The surface this binder covers is a short helix on the target, the loop that follows it and the start of a strand, together offering exposed hydrophobic side chains, accessible backbone and a few charges. The target is a nucleotidyltransferase family protein from Actinomycetes, and the binder is a helical minibinder of 67 residues.

Target sequence: MTVTITDPAGLFAELARLNLPNGNYVVCGSAALYVRGLRTRMGDLDVLTRGAAWKVAISLAMPEPALSGHGWRVNHPTHAIEFVDRWTPGWCTDHLIDTADRIDGIPFMRLGDVLAWKEAARRPKDIADIAAIRRLHRLWAGGVRGEALTC

Starting binder: DVRRFERVLGDAAEDAAGFPEDVKRRIVRRWKRNFRRRLRGGSSRFSRAEARRLRRIFRRVIRILLQ

All structures here are models, and every effect on binding is a computed estimate that no experiment has checked.

At the outset, the binder's first helix lies against target M62, P63 and W72, while its second hydrogen-bonds to the backbone of target I58, S59 and M62. Each candidate makes replacements in the template, meaning the best binder so far.

We begin with V8L, which enlarges a first-helix valine resting on target W72. The candidate is predicted to bind worse, and valine stays. The model cannot place this binder reliably, so crowding by the longer leucine is only an inference.

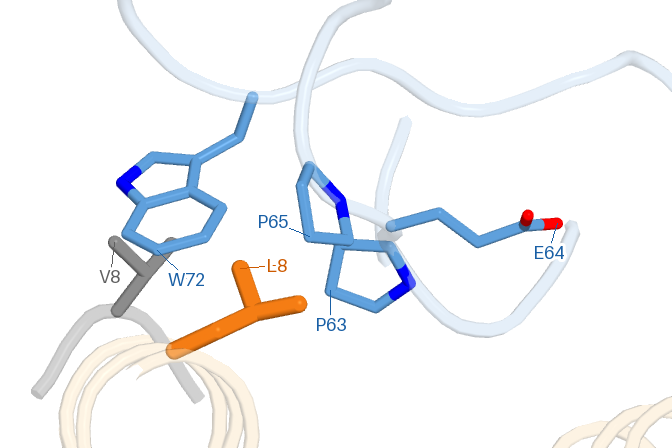
V8L near target P63, E64, P65 and W72, with the old side chain gray, the new one orange and target residues blue. These views use one predicted model apiece and draw its polar contacts as dashes; the discussion ignores those that don't recur across predictions.

F35L trims a second-helix phenylalanine that lies against target M62. The calculation favors it, and it becomes the template. Leucine keeps the methionine contact, while binder R4 now reaches target G69 and binder F5 meets target M62 and E64. Perhaps the smaller side chain lets the first helix settle closer to the target loop.

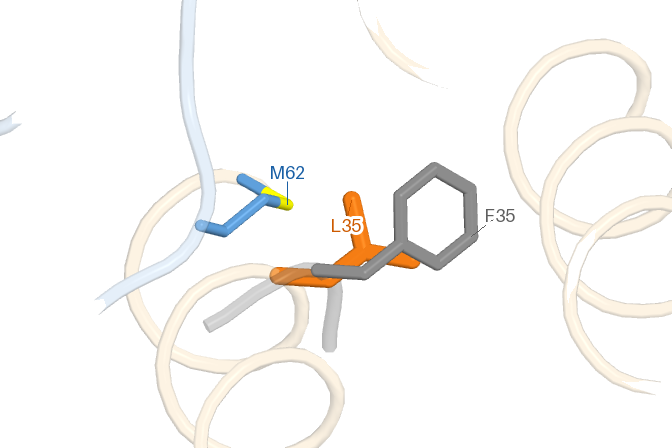
F35L beside target M62.

Next come F5Y, L9M and A12G together in the first helix, where F5 touches target M62, E64 and P65, L9 touches target M62, and A12 touches target P63. Predicted binding is far worse, with no dependable placement, and the set is dropped. Glycine may weaken the helix and flexible methionine may fit less snugly, but the effects cannot be separated.

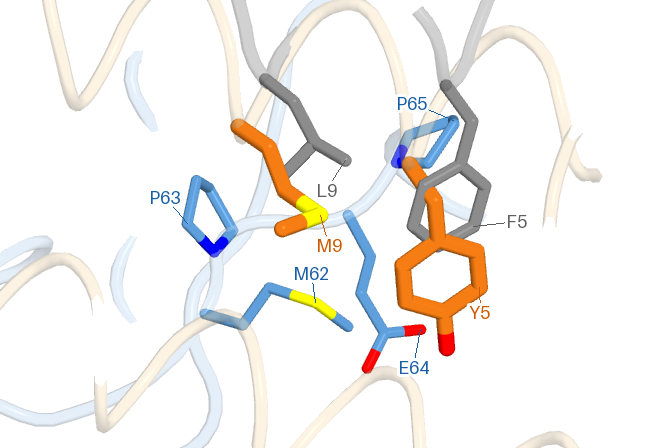
F5Y and L9M overlaid on the template's pose, with target M62, P63, E64 and P65.

R4Y and F5W put bulky aromatics side by side, where R4 contacts target P65 and G69 and F5 lies across target M62, E64 and P65. The pair is strongly disfavored by the calculation and is set aside. No trustworthy complex emerges; possibly the two rings need more room than this loop allows.

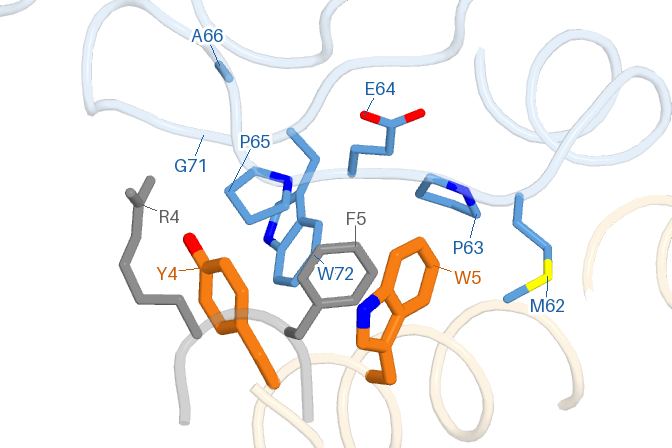
R4Y and F5W against the target loop, including M62, E64, P65 and W72.

F5Y returns, now with G41D. The phenylalanine still sits on target M62, E64 and P65, whereas G41, in a binder loop, has no consistent target contact. This candidate is predicted to bind better, and both replacements enter the template. Y5 lies against target E64 and P65 and adds a hydrogen bond to that glutamate, a natural partner for its hydroxyl. That is the likeliest gain, although D41 may contribute. Evidently tyrosine can be accommodated here, which shifts suspicion for the earlier loss toward L9M and A12G.

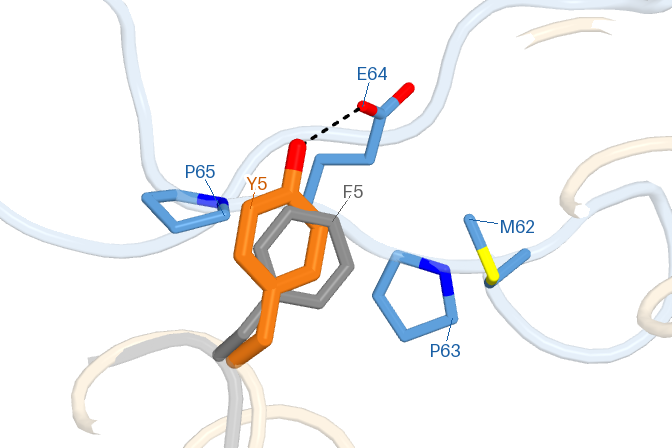
F5Y with target M62, P63, E64 and P65.

D15Q exchanges a first-helix aspartate, hydrogen-bonded to target W54, for a longer, neutral amide. It is favored by the calculation and carried forward. In this model glutamine only grazes target W54, K55 and I58, so the contacts do not explain the gain. Glutamine's greater preference for helices may help, as may removing a charge beside hydrophobic groups.

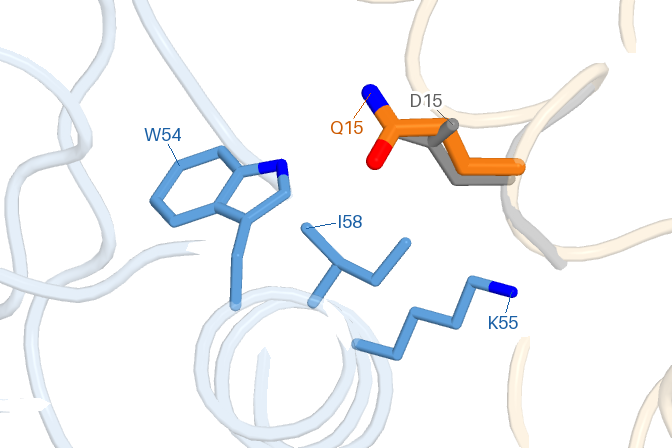
D15Q near target W54, K55 and I58.

Q15S then shortens that lightly touching side chain. The serine version is predicted to bind worse, so glutamine remains. Serine brushes the same target residues, but binder R4 loses target G69 and binder A12 loses target I58. Serine, like aspartate, is a poorer helix former than glutamine, so support for the first helix would fit all the residues tried here.

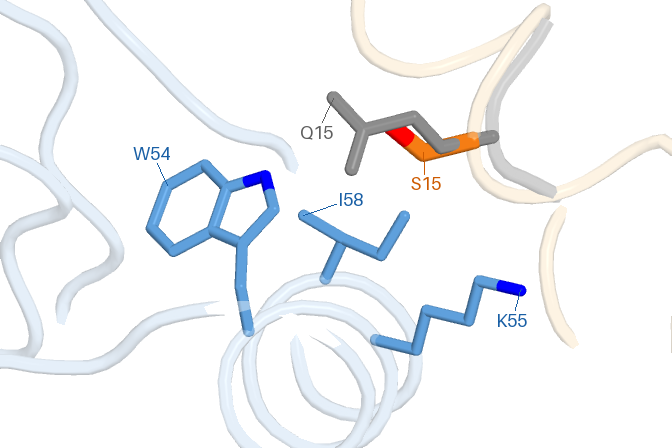
Q15S near target W54, K55 and I58.

The next candidate combines V8A, D11E and G18D. V8 contacts target P63, E64 and W72, D11 scarcely reaches that tryptophan, and G18, in the loop after the first helix, has no regular partner. The calculation favors the combination, which becomes the template. A8 retains contact with target W72, the longer E11 lies against the ring and hydrogen-bonds to it, and D18 forms a salt bridge with target K55. The new polar contacts and the reduced bulk are all plausible contributors, but none is tested alone.

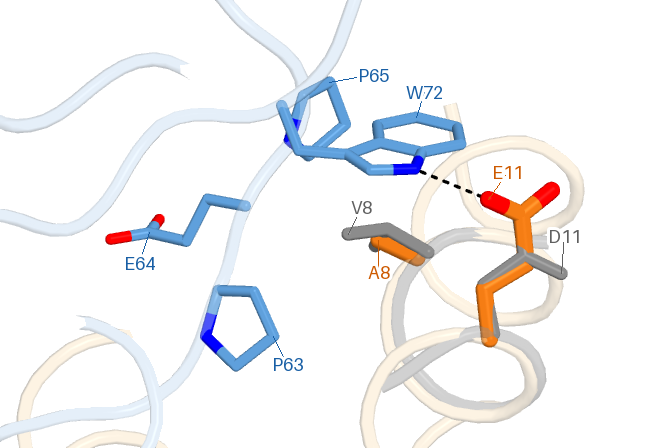
V8A and D11E with target P63, E64, P65 and W72.

A16L extends a first-helix alanine that just skims target I58. Predicted binding is essentially unchanged, and the template keeps alanine. Leucine does settle against the isoleucine, but the salt bridge from binder D18 to target K55 disappears, so one contact may simply be traded for another.

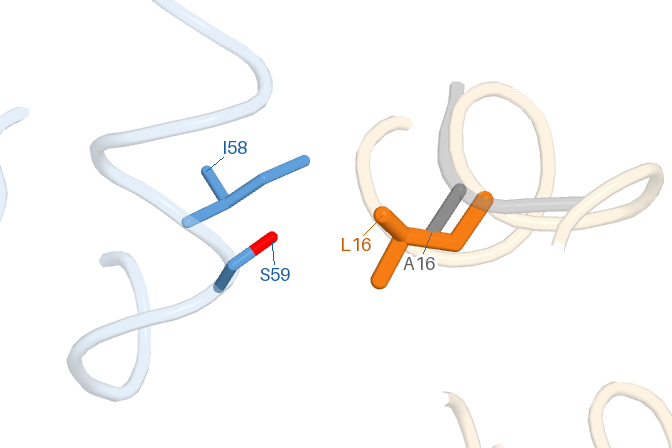
A16L beside target I58 and S59.

A8V and R38S alter both contacting helices. A8 rests on target W72, while R38 pairs with target E64 and sits near the like charge of target R73. The candidate is predicted to bind far worse and is discarded. The binder shifts position, and neither new residue holds a target contact. Binder R7 leaves target W72, binder E11 loses its hydrogen bond to that residue, and binder A12 leaves target P63. Losing the salt bridge may outweigh any relief of repulsion, though the restored valine could share the blame.

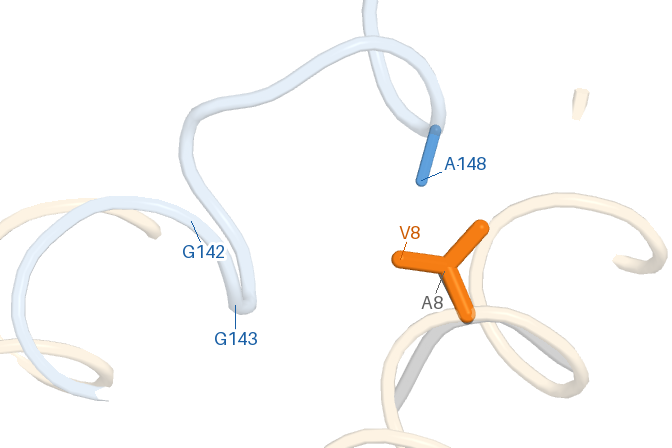
A8V with the template overlaid on the candidate's pose, near target G142, G143 and A148.

F19L replaces a loop phenylalanine that leans on target K55. The calculation disfavors it, leaving phenylalanine in place. Leucine makes no persistent target contact, which suggests that the ring's reach and flat face are what suit the lysine side chain.

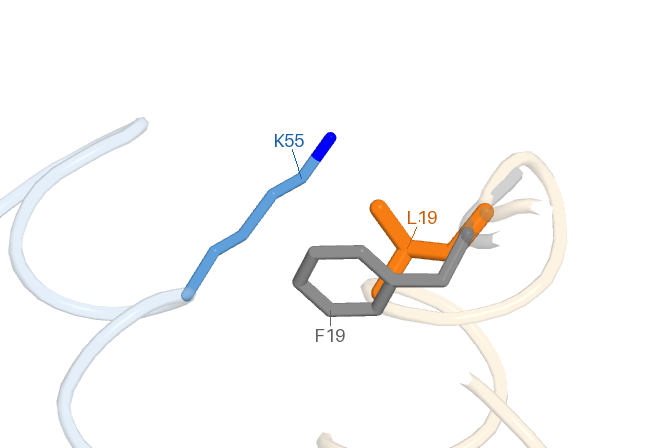
F19L beside target K55.

Y5F, A12S and N34E arrive together. Y5 hydrogen-bonds to target E64, A12 sits against target I58 and P63, and N34 contacts target A61 and M62, hydrogen-bonding to the latter's backbone. Binding is predicted to be much worse, and the template stands. There is no reliable geometry to inspect, but phenylalanine and glutamate each remove a hydrogen-bond donor, and serine brings polarity to a hydrophobic spot. Any of these could matter.

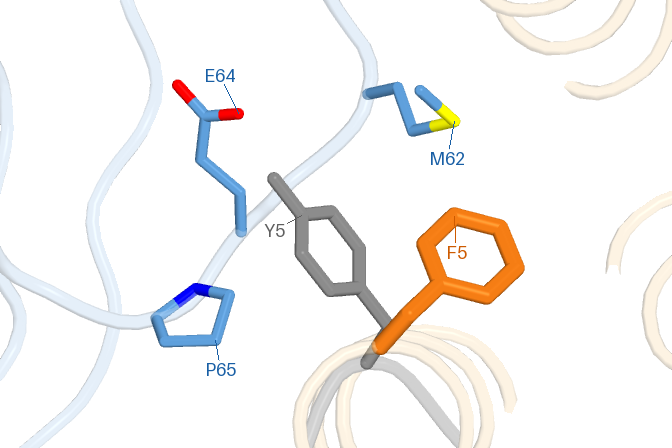
Y5F with target M62, E64 and P65.

Y5L and W31Y shrink two aromatics. Y5 covers target E64 and P65, while W31 lies over target A61, M62 and P63 and hydrogen-bonds to the backbone of target I58 and A61. The calculation heavily disfavors the pair, and neither is kept. The binder's placement becomes uncertain. Leucine cannot hydrogen-bond to the glutamate, and tyrosine probably cannot reproduce the indole's breadth and donor position.

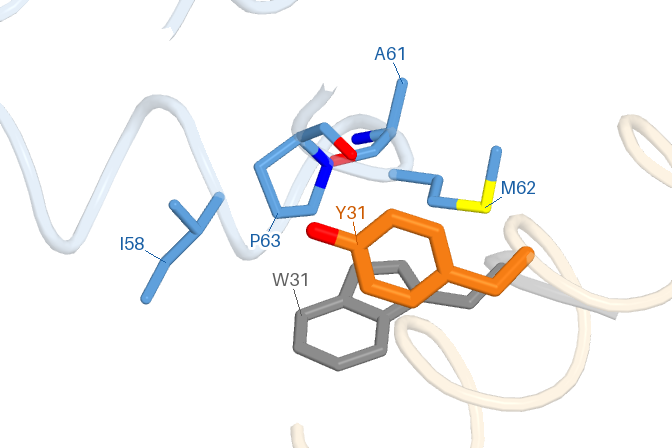
W31Y overlaid on the template's pose, with target I58, A61, M62 and P63.

Y5E changes the same tyrosine on target E64 and P65, and R37Y changes a second-helix arginine with no lasting target contact. This candidate is predicted to bind far worse and is dropped. No convincing complex forms in the model. Repulsion between the new glutamate and target E64 is a reasonable guess, though an effect of R37Y cannot be excluded.

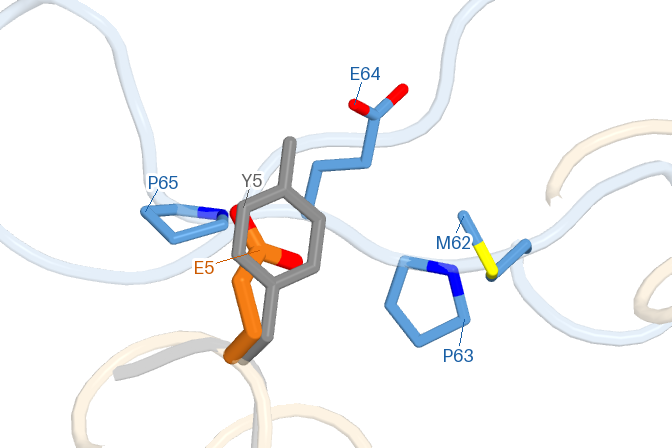
Y5E overlaid on the template's pose, with target M62, P63, E64 and P65.

Now consider E11L, A12E and R30F. E11 hydrogen-bonds to target W72, A12 nestles against target I58 and P63, and R30 touches target L60 while hydrogen-bonding to the backbone of target S59. The set is strongly disfavored by the calculation and goes no further. With no credible placement, we can only infer the cost of removing hydrogen bonds from both helices and pushing a charge into a small hydrophobic space.

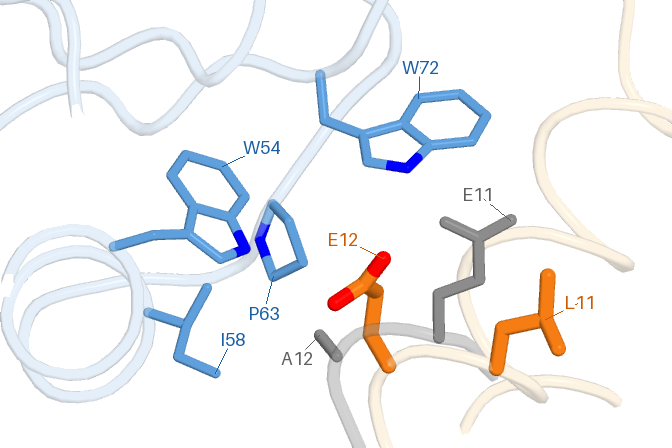
E11L and A12E overlaid on the template's pose, with target W54, I58, P63 and W72.

D1M changes the binder's first residue, which has no stable contact with the target. Predicted binding is far worse, so aspartate stays. Methionine has no stable contact either, and the interface does not explain the result. Aspartate might cap the start of the first helix, but that is conjecture.

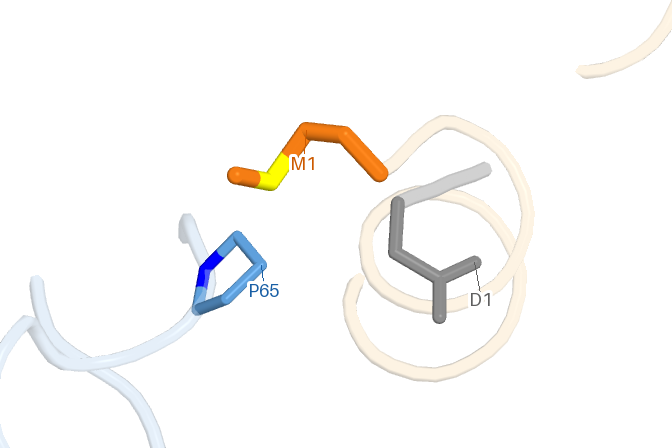
D1M with target P65.

D18N, F19W and L35N alter the salt bridge to target K55, the ring against that same lysine, and the leucine on target M62, respectively. The calculation disfavors this candidate by a wide margin, and it is not adopted. Its position on the target is unresolved. Neutralizing the aspartate and putting a polar amide against methionine are both plausible costs, while the tryptophan's own effect is unknown.

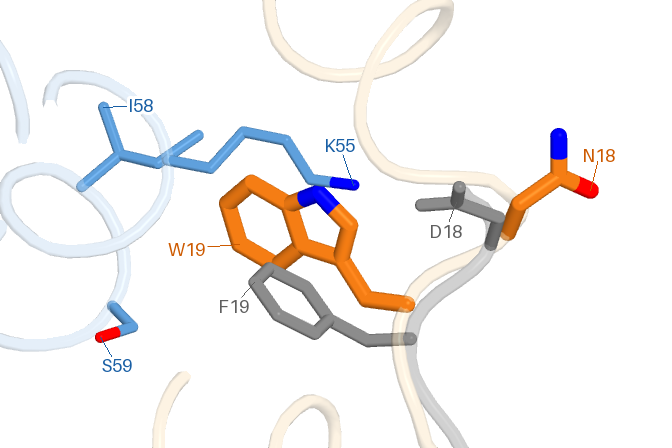
D18N and F19W overlaid on the template's pose, with target K55, I58 and S59.

The best design overall carries F5Y, V8A, D11E, D15Q, G18D, F35L and G41D. It is predicted to bind far better than the starting binder, and its interface is modeled with confidence.

Final binder: DVRRYERALGEAAEQAADFPEDVKRRIVRRWKRNLRRRLRDGSSRFSRAEARRLRRIFRRVIRILLQ

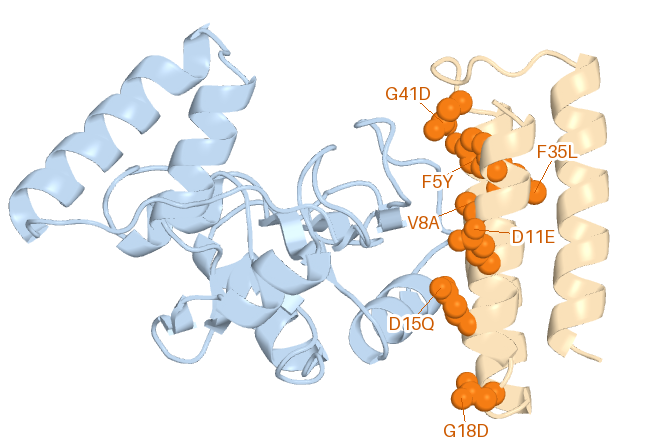
The final complex, with the target pale blue, the binder pale orange and side chains that differ from the start as orange spheres.

For this target, the predictions favor a hydrophobic center ringed by well-placed polar contacts. Binder L9, W31 and L35 cover target M62, with the first two also reaching target P63, and leucine is preferred to phenylalanine at position 35. Binder R30, W31 and N34 supply hydrogen bonds to the exposed target backbone. Small alanines at binder positions 8 and 12 appear to suit the first helix's close approach to target W72, I58 and P63.

Around that center, the favored design meets target E64 with Y5 and R38, target W72 with R7 and E11, and target K55 with an acidic D18 and an aromatic F19. Binder position 15 does best with glutamine, which hydrogen-bonds to target W54 in the final model. Single replacements argue against leucine at binder positions 8 and 19, serine at 15 and methionine at 1. Less specifically, the combined ones argue against crowding the target loop with larger rings, placing an acid beside target E64, putting polar groups at binder positions 12 and 35, or giving up the hydrogen bonds to the target backbone.